Client: The target is protein Thf1 from Cyanophyceae: MNPVRTLSATKAAFFSAYPRPINAVYRRVVEELLVELHLTTVNSTFVYDPFFALGLVTLYDGLMEAYHPPEQREAIFNALCKALHLKPEVLRKNARDLLELMGSGDPRQRLDLLCLKPEAEDVGGLKAILERMTQPPYAYSRVLAVGLYTAYEVVAKSLYEEPEERTRRFLENVVSKLPFSTERVRKDLELYRSSLDRMKQARAVVEEMVKAARRQQERRQSAASLPETSLGDPSKPGS

The starting nanobody, numbered sequentially along its chain, is: DVQLVESGGGLVQPGGSLRLSCAASESTISDYIMAWYRQGPGEQRELVAVINIDGSTNYADSVKGRFTISRDNAKNMVYLLMSNLRPEDTAVYYCNRILRTPWGQGTQVTVSS

Structure prediction before any mutation:
Amino acid sequence: MNPVRTLSATKAAFFSAYPRPINAVYRRVVEELLVELHLTTVNSTFVYDPFFALGLVTLYDGLMEAYHPPEQREAIFNALCKALHLKPEVLRKNARDLLELMGSGDPRQRLDLLCLKPEAEDVGGLKAILERMTQPPYAYSRVLAVGLYTAYEVVAKSLYEEPEERTRRFLENVVSKLPFSTERVRKDLELYRSSLDRMKQARAVVEEMVKAARRQQERRQSAASLPETSLGDPSKPGS
Amino acid sequence: DVQLVESGGGLVQPGGSLRLSCAASESTISDYIMAWYRQGPGEQRELVAVINIDGSTNYADSVKGRFTISRDNAKNMVYLLMSNLRPEDTAVYYCNRILRTPWGQGTQVTVSS
């Protein structure tokens, strides 16, 4: 009997593959993602598909968007994939190919395919993949939900202007055809968007703190270079 | 672009066996989800068997227990072992990787007495 990978083994493999410090703003996000992906991929009913690939890439790139330098962002991605026994080049190619396929041709025809309409012609095996999802066991995950939604958005943005309407239609017309809880999908998409907003806010706070620190340093340097003969003003507030 | 060439089809009696082969021009089929499809006369192309990146397999209900998909990564080959063939298995069989839209010529399988 082959043992299931432990979380501690996955974490050890990650830190072995990326032994450098992670920027403090992103450290918790990377750890949380590593744990989530570990639990998803060790599940005995986990099935790799192109929507999972798109979801993982979209989730990672969104959460790590502002990570610098880009070479370290990619190195962290590669280390995550290595720890999870996933190939980063394959994930990115599957994600790109899926987005390109969804963006080609008639958006309505692509939407009909995602909705598993009987008359929809299979393109690139997408209908077959979605039909496979209807056959348990097929493990659900937030990553899969993000991938399905991201692919849906490629076509839905050209058809429906309001983001809330696009989400509602996704749940009613795509998710409803799959054996996944609509409420769980809704909550997972909300958590995903909240995580993206949290990272955007954290980045903005750090950027303002850096700007404030630079202004303070410039003021102190300017004050230090002023001659003492600047009469009548011995008080120089730090601000 | 990858080229996929199917072979191994032929005429066989009901209950017989055939092994289909799919040769890939690309160096690494192990990085992709590979599949066999078939298209019978006047029918739409349908998925028959899938082999995932981790080696796990899935089959259409109509062929479960009779067909086996496999691959040899060293030879860059995908196979479909078909046993206990029935007249309704008569079709052109195609190999493709998931998300690829161009189709090869396929290989004809005819099951008839």
């Amino acid at each position: 009997m082959n043992p299931v990978r432990t979380l501690s083994a996955t974490k050890a493999a990650f830190f072995s593959a990326y032994p450098r410090p992670i920027n403090a703003v992103y450290r918790r996000v990377v750890e949380e993602l590593l744990v989530e992906l570990h639990l998803t991929t060790v599940n005995s009913t986990f099935v790799y598909d192109p929507f999972f690939a798109l979801g993982l890439v979209t989730l990672y790139d969104g959460l790590m968007e502002a990570y610098h330098p880009p070479e370290q962002r990619e190195a962290i991605f590669n280390a995550l994939c290595k720890a999870l026994h996933l190939k980063p080049e394959v994930l990115r190619k599957n994600a790109r190919d899926l987005l390109e396929l969804m963006g080609s041709g008639d958006p309505r025809q692509r939407l009909d395919l995602l909705c598993l309409k009987p008359e929809a012609e299979d393109v690139g095996g997408l209908k077959a993949i979605l039909e496979r999802m209807t056959q348990p066991p097929y493990a659900y995950s937030r990553v899969l939900a993000v991938g399905l939604y991201t692919a849906y958005e490629v076509v839905a943005k050209s058809l429906y202007e309001e983001p809330e309407e696009r989400t509602r239609r996704f749940l009613e017309n795509v998710v409803s055809k799959l054996p996944f809880s609509t409420e769980r999908v809704r909550k997972d998409l909300e958590l995903y968007r909240s995580s993206l907003d949290r990272m955007k806010q954290a980045r903005a706070v750090v950027e303002e703190m850096v700007k404030a620190a630079r202004r303070q340093q410039e003021r102190r340097q300017s004050a230090a270079s002023l001659p003492e003969t600047s009469l009548g003003d011995p008080s120089k507030p730090g601000s | 672009d990858v080229q996929l060439v199917e072979s191994g089809g032929g005429l066989v009696q009901p209950g017989g066996s055939l092994r289909l082969s799919c040769a890939a021009s690309e160096s690494t089929i192990s990085d992709y989800i590979m599949a066999w499809y078939r298209q019978g006369p006047g029918e739409q192309r349908e998925l028959v068997a899938v082999i995932n990146i981790d080696g796990s397999t899935n089959y259409a209900d109509s062929v479960k227990g009779r067909f086996t998909i496999s691959r040899d990564n060293a030879k860059n080959m995908v196979y479909l072992l078909m046993s206990n063939l029935r007249p309704e298995d008569t079709a052109v069989y195609y190999c493709n990787r998931i998300l690829r839209t161009p189709w090869g010529q396929g290989t004809q399988v005819t099951v008839s007495s």

Consultant: Everything said here about structures, binding and outcomes comes from computational prediction, not measurement.

Client: The first step is R to L at binder position 100. What happens?

Consultant: R100 only grazes the target's G124. The variant ranks worse, so the starting design remains the parent, the best design so far. No reliable binding arrangement emerges, and so faint a contact does not explain the loss.

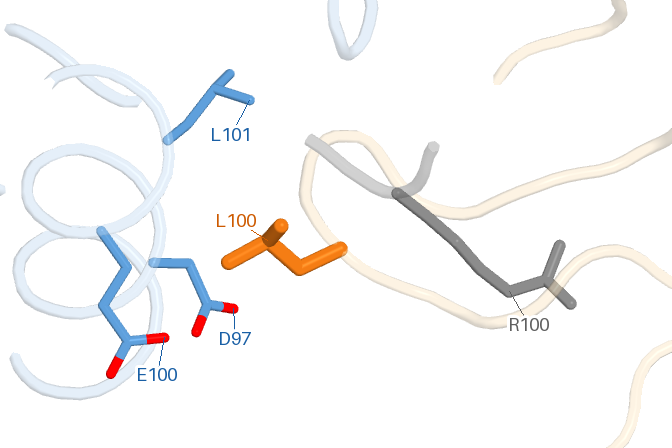
R to L at position 100, with the old side chain gray, the new one orange, and target D97, E100 and L101 blue. Each close-up shows one of several predicted models, with close polar atoms joined by dashes; the description keeps to bonds found in a majority of the models.

Client: What about D to Y at position 31 with I to Y at position 98?

Consultant: D31 rests against target K87 and V90, forming a salt bridge with the lysine, while I98 meets target I129. This pair ranks worse and cannot be placed confidently. Lost charge pairing or added bulk could be responsible.

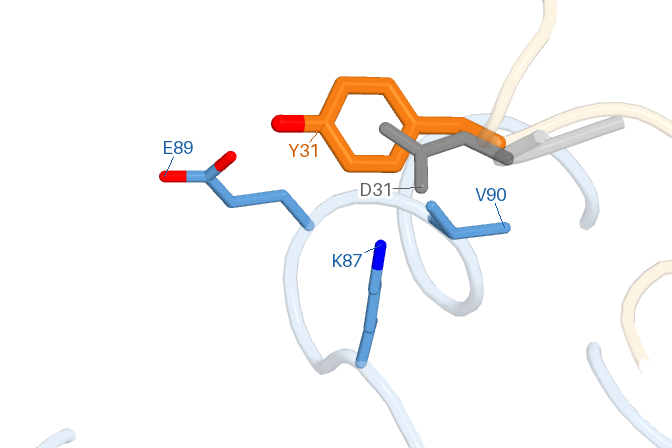
D to Y at position 31, overlaid on the parent's pose, with target K87, E89 and V90.

Client: And I to V at position 29 with S to D at position 30?

Consultant: I29 has no consistent target contact, and S30 just brushes target K87. The result ranks better and becomes the parent. Neither new residue touches the target steadily, so contacts do not explain the gain. A change in the CDR1 loop's shape or longer-range attraction to the lysine might contribute.

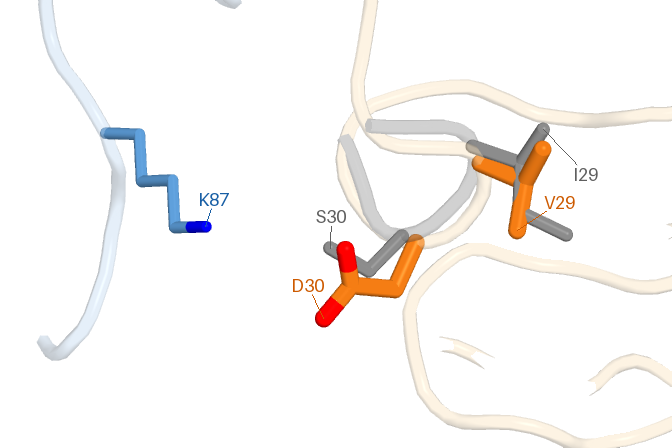
I to V at position 29 and S to D at position 30, with target K87.

Client: How does I to R at position 53 fare alongside R to Y at position 97?

Consultant: I53 lies against target Y48, and the binder's R97 sits near target K93, another positive charge. The ranking is about the same, so the parent stays. R53 still meets the target tyrosine, Y97 touches and hydrogen-bonds to the lysine, and binder Y37 gains a hydrogen bond to the target's G124 backbone. Relieving repulsion looks helpful, but it may matter little, or the other replacement may offset it.

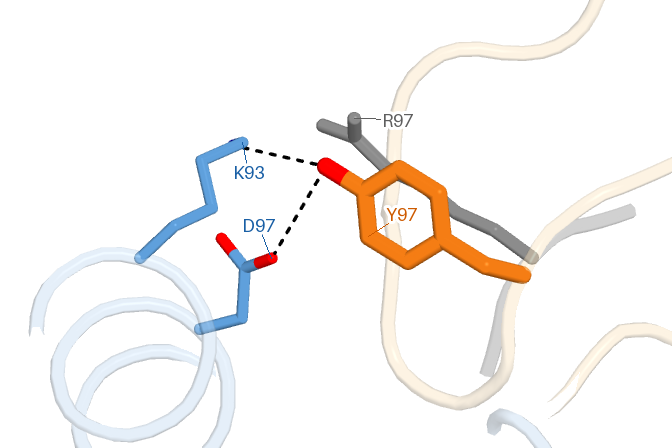
R to Y at position 97, with target K93 and D97.

Client: What does D to Q at position 31 do?

Consultant: The parent's D31 contacts target V90 and pairs with target K87. The variant ranks about level and is not kept. Q31 retains only the valine contact, while binder I33 and N58 pick up contacts with target D49 and R132, respectively. The salt bridge seems dispensable here, perhaps because those contacts compensate.

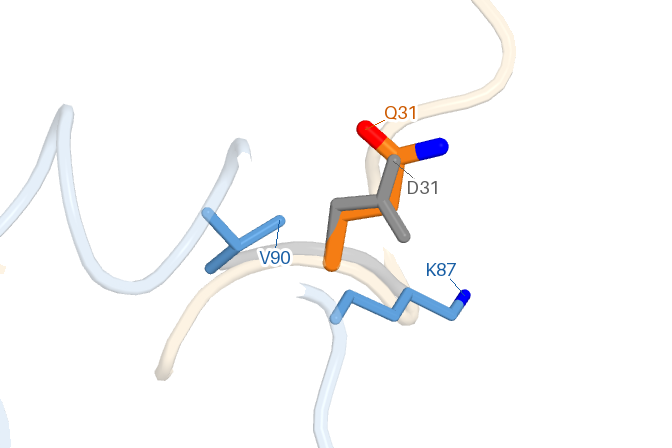
D to Q at position 31, with target K87 and V90.

Client: Next comes Y to W at position 32 with T to A at position 101.

Consultant: Y32, in CDR1, leans on target K93, and T101, in CDR3, skims target L101. This design ranks far better, and both replacements carry forward. W32 spreads across V90, K93 and N94 on a target helix, binder D1 also reaches that lysine, and A101 has no steady contact. The larger ring plausibly buries more helix surface, though this step alone cannot assign the credit.

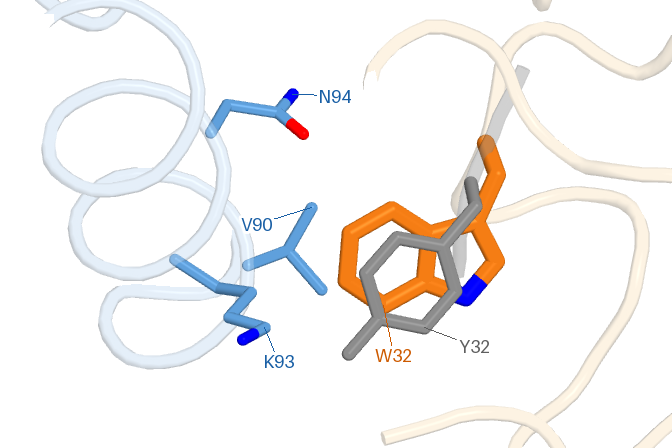
Y to W at position 32, with target V90, K93 and N94.

Client: What of N to F at position 58 with L to F at position 99?

Consultant: N58 hardly reaches target R132 in this parent. L99 nestles among target P50, D97, L98 and L126, and its backbone hydrogen-bonds to that of target G124. Together the replacements rank far worse. F58 still only brushes the arginine. F99 additionally touches target L101, G124 and I129 but loses the backbone bond.

Elsewhere, binder Y37, L47 and N52 gain contacts, while D1 loses target K93 and W32 loses target N94. The ring at 99 may force the binder to sit differently, although either replacement could be costly. More contact need not mean a better fit.

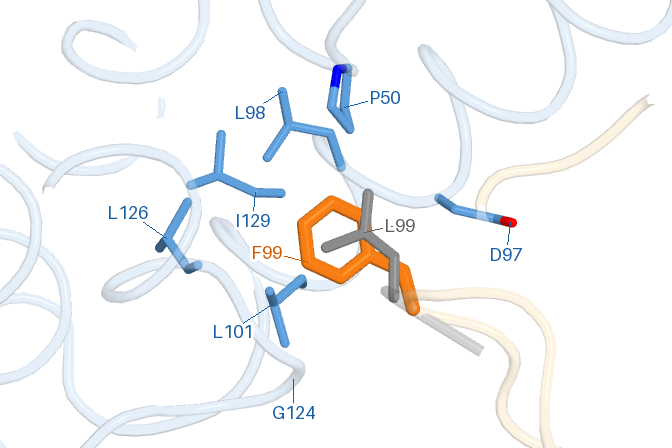
L to F at position 99, with target P50, D97, L98, L101, G124, L126 and I129.

Client: And L to M at position 99 by itself?

Consultant: It replaces the same leucine, seated among target P50, D97, L98 and L126. The design ranks far worse, with no dependable placement. Since methionine is also hydrophobic, the site probably favors leucine's compact, branched shape over a flexible chain or a broad ring.

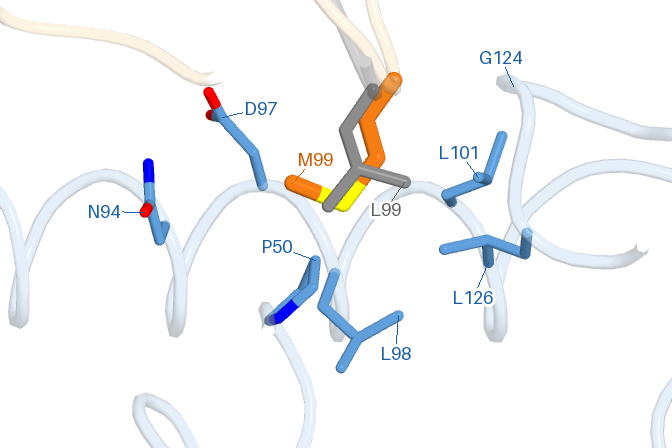
L to M at position 99, with target residues including P50, D97, L98 and L126.

Client: How about I to P at position 33 with I to G at position 98?

Consultant: Both isoleucines touch target I129; I33 also meets target P50, and I98 target G125. The ranking is far worse. The binder adopts a different pose, with P33 against target I129 and G98 just grazing target G124. Proline restricts a backbone and glycine loosens it, so altered loop shapes may compound the lost packing.

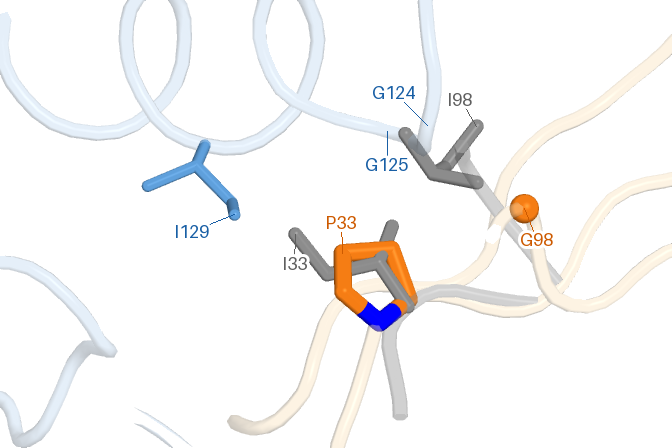
I to P at position 33 and I to G at position 98, with the parent overlaid on the new pose and target G124, G125 and I129.

Client: What happens with W to Y at position 32?

Consultant: W32 covers target V90, K93 and N94. Restoring tyrosine ranks far worse. Y32 keeps the valine and lysine contacts but misses the asparagine, and binder D1 leaves the lysine. Because the binder's A101 stays, this step isolates the value of tryptophan, which probably comes from its broader ring.

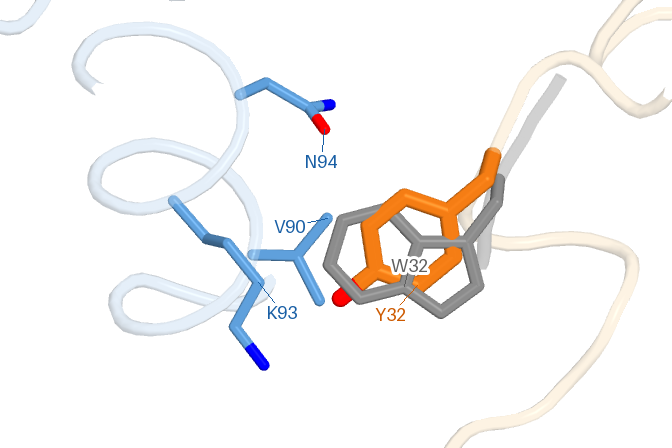
W to Y at position 32, with target V90, K93 and N94.

Client: And I to V at position 33?

Consultant: I33 sits against target P50 and I129. Valine ranks far worse and leaves the binding arrangement uncertain. It keeps the branching but is one carbon smaller, suggesting that isoleucine's reach matters on this nonpolar surface.

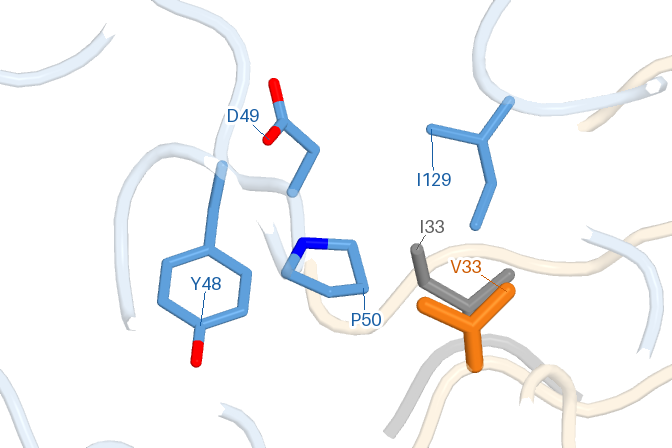
I to V at position 33, with target Y48, D49, P50 and I129.

Client: What about D to S at position 31 with L to F at position 99?

Consultant: D31 engages target K87 and V90, while L99 occupies the patch around target L98 and L126. This combination ranks far worse, and no trustworthy pose results. Phenylalanine is suspect, given its earlier showing and methionine's, but it never appears alone, and serine may contribute.

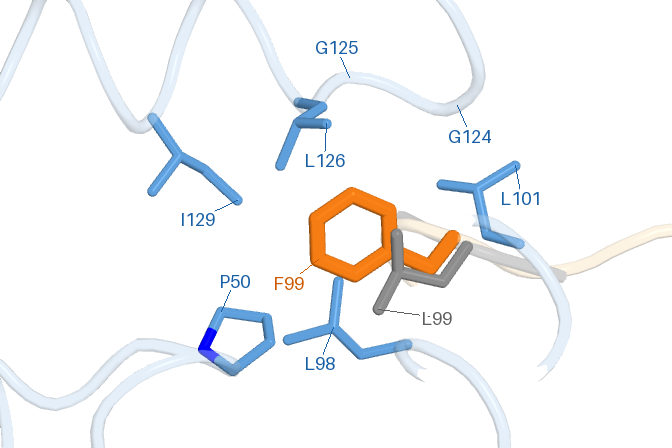
L to F at position 99, with target residues including P50, L98, L126 and I129.

Client: How does V to W at position 50 turn out?

Consultant: V50, in CDR2, makes only glancing contact with target A128. The variant ranks far better and takes over as parent. W50 lies against I129 and R132 on a target helix. Binder I33 now meets target Y48, N52 hydrogen-bonds to that tyrosine's backbone, and binder L47 meets target A128.

Some contacts go: binder D1 with target K93, binder I98 with target G125, and a salt bridge from binder R97 to target D97. Tryptophan likely outweighs these by filling space that valine leaves open, with a flat ring suited to both isoleucine and arginine.

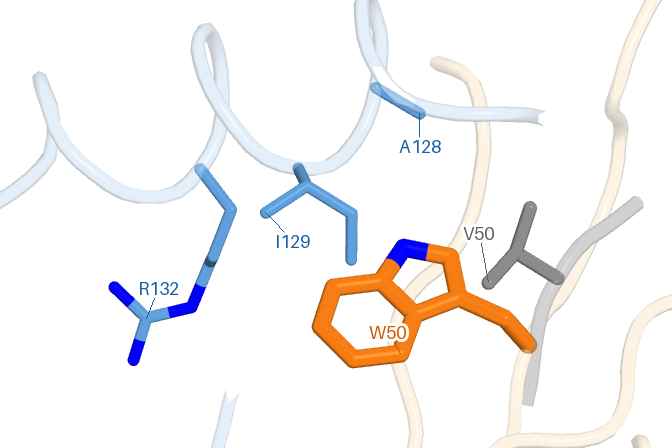
V to W at position 50, with target A128, I129 and R132.

Client: What follows from D to T at position 31 with I to V at position 33?

Consultant: D31 still contacts target K87 and V90, and I33 rests on target Y48. The pair ranks far worse, without a convincing placement. Valine alone hurts the previous parent, so it is the likelier cause, but threonine's share is unknown.

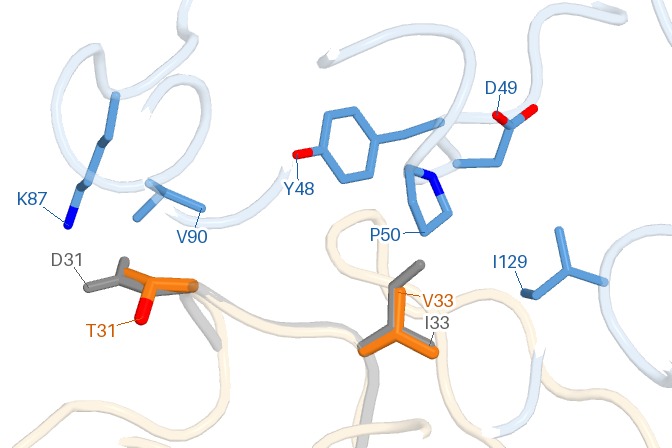
D to T at position 31 and I to V at position 33, overlaid on the parent's pose, with target residues including Y48, P50, K87 and V90.

Client: And I to V at position 53?

Consultant: I53 presses against Y48 in a target loop. Shortening it ranks far worse. V53 loses that contact and merely skims target V90. Binder Q44 gains target E121, but W32 loses target N94 and N58 loses target R132, suggesting that the binder shifts. Reach may be what counts, since arginine here keeps the tyrosine contact in a pair that ranks level.

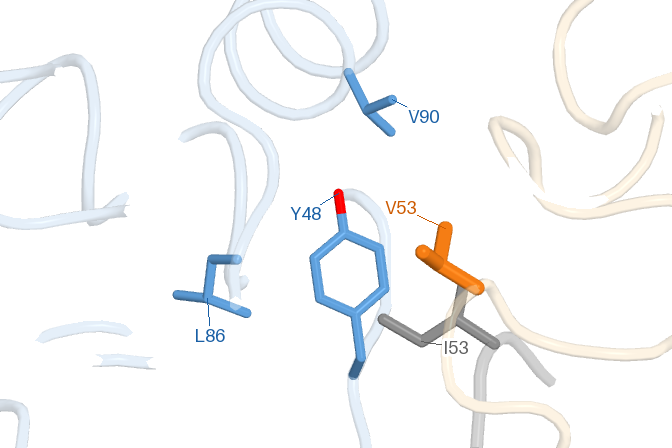
I to V at position 53, with target Y48, L86 and V90.

Client: What about N to I at position 58?

Consultant: N58 now touches target R132 and hydrogen-bonds to it. With isoleucine, the design ranks far worse. I58 keeps the contact but not the bond, and binder W32 loses target N94. A hydrogen-bond acceptor seems useful here, and neither isoleucine nor the earlier phenylalanine offers one.

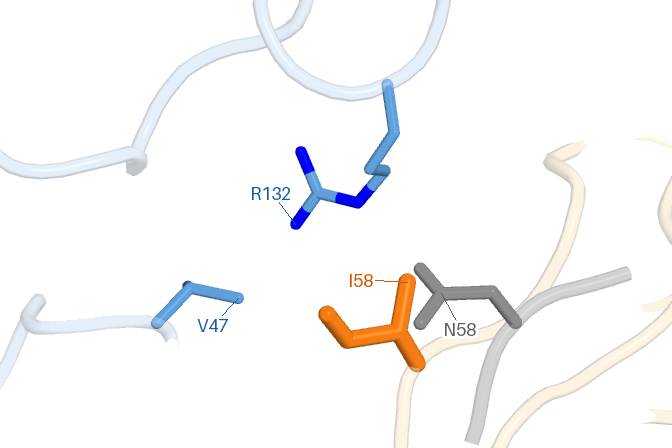
N to I at position 58, with target V47 and R132.

Client: Which design is best overall?

Consultant: The one produced by V to W at position 50, which also carries V29, D30, W32 and A101. It ranks far better than the start, and its interface is confidently predicted: DVQLVESGGGLVQPGGSLRLSCAASESTVDDWIMAWYRQGPGEQRELVAWINIDGSTNYADSVKGRFTISRDNAKNMVYLLMSNLRPEDTAVYYCNRILRAPWGQGTQVTVSS

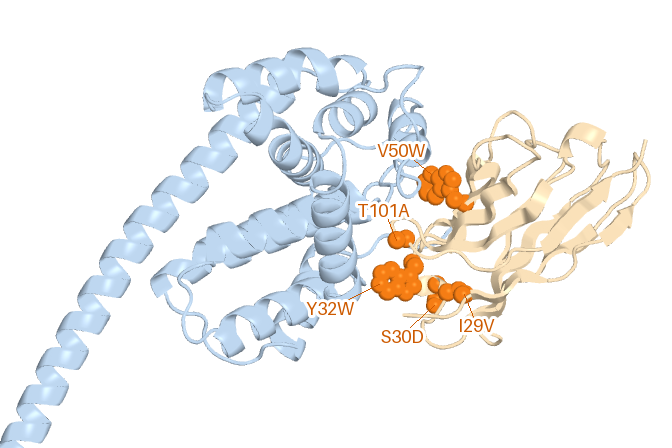
The final complex, with the target pale blue, the binder pale orange, and side chains that differ from the start as orange spheres.

Client: So what does this target want from a binder?

Consultant: The predictions favor broad aromatic rings against its helices: W32 on target V90, K93 and N94, and W50 on target I129 and R132. They favor leucine at 99, fitted among target P50, L98 and L126 with its backbone bonded to target G124. Isoleucines at 33 and 53 reach target Y48, whose backbone bonds to binder N52, and asparagine at 58 supplies a polar partner for target R132. Aspartate at 31 pairs with target K87, though glutamine does about as well in an earlier parent.

They disfavor trimming 33 or 53 to valine, shrinking 32 to tyrosine, and placing methionine at 99, isoleucine at 58 or leucine at 100. Phenylalanine at 99 also looks unfavorable, on paired evidence only. Predicted binding seems to benefit most from enlarging side chains where there is room while preserving those that already fit.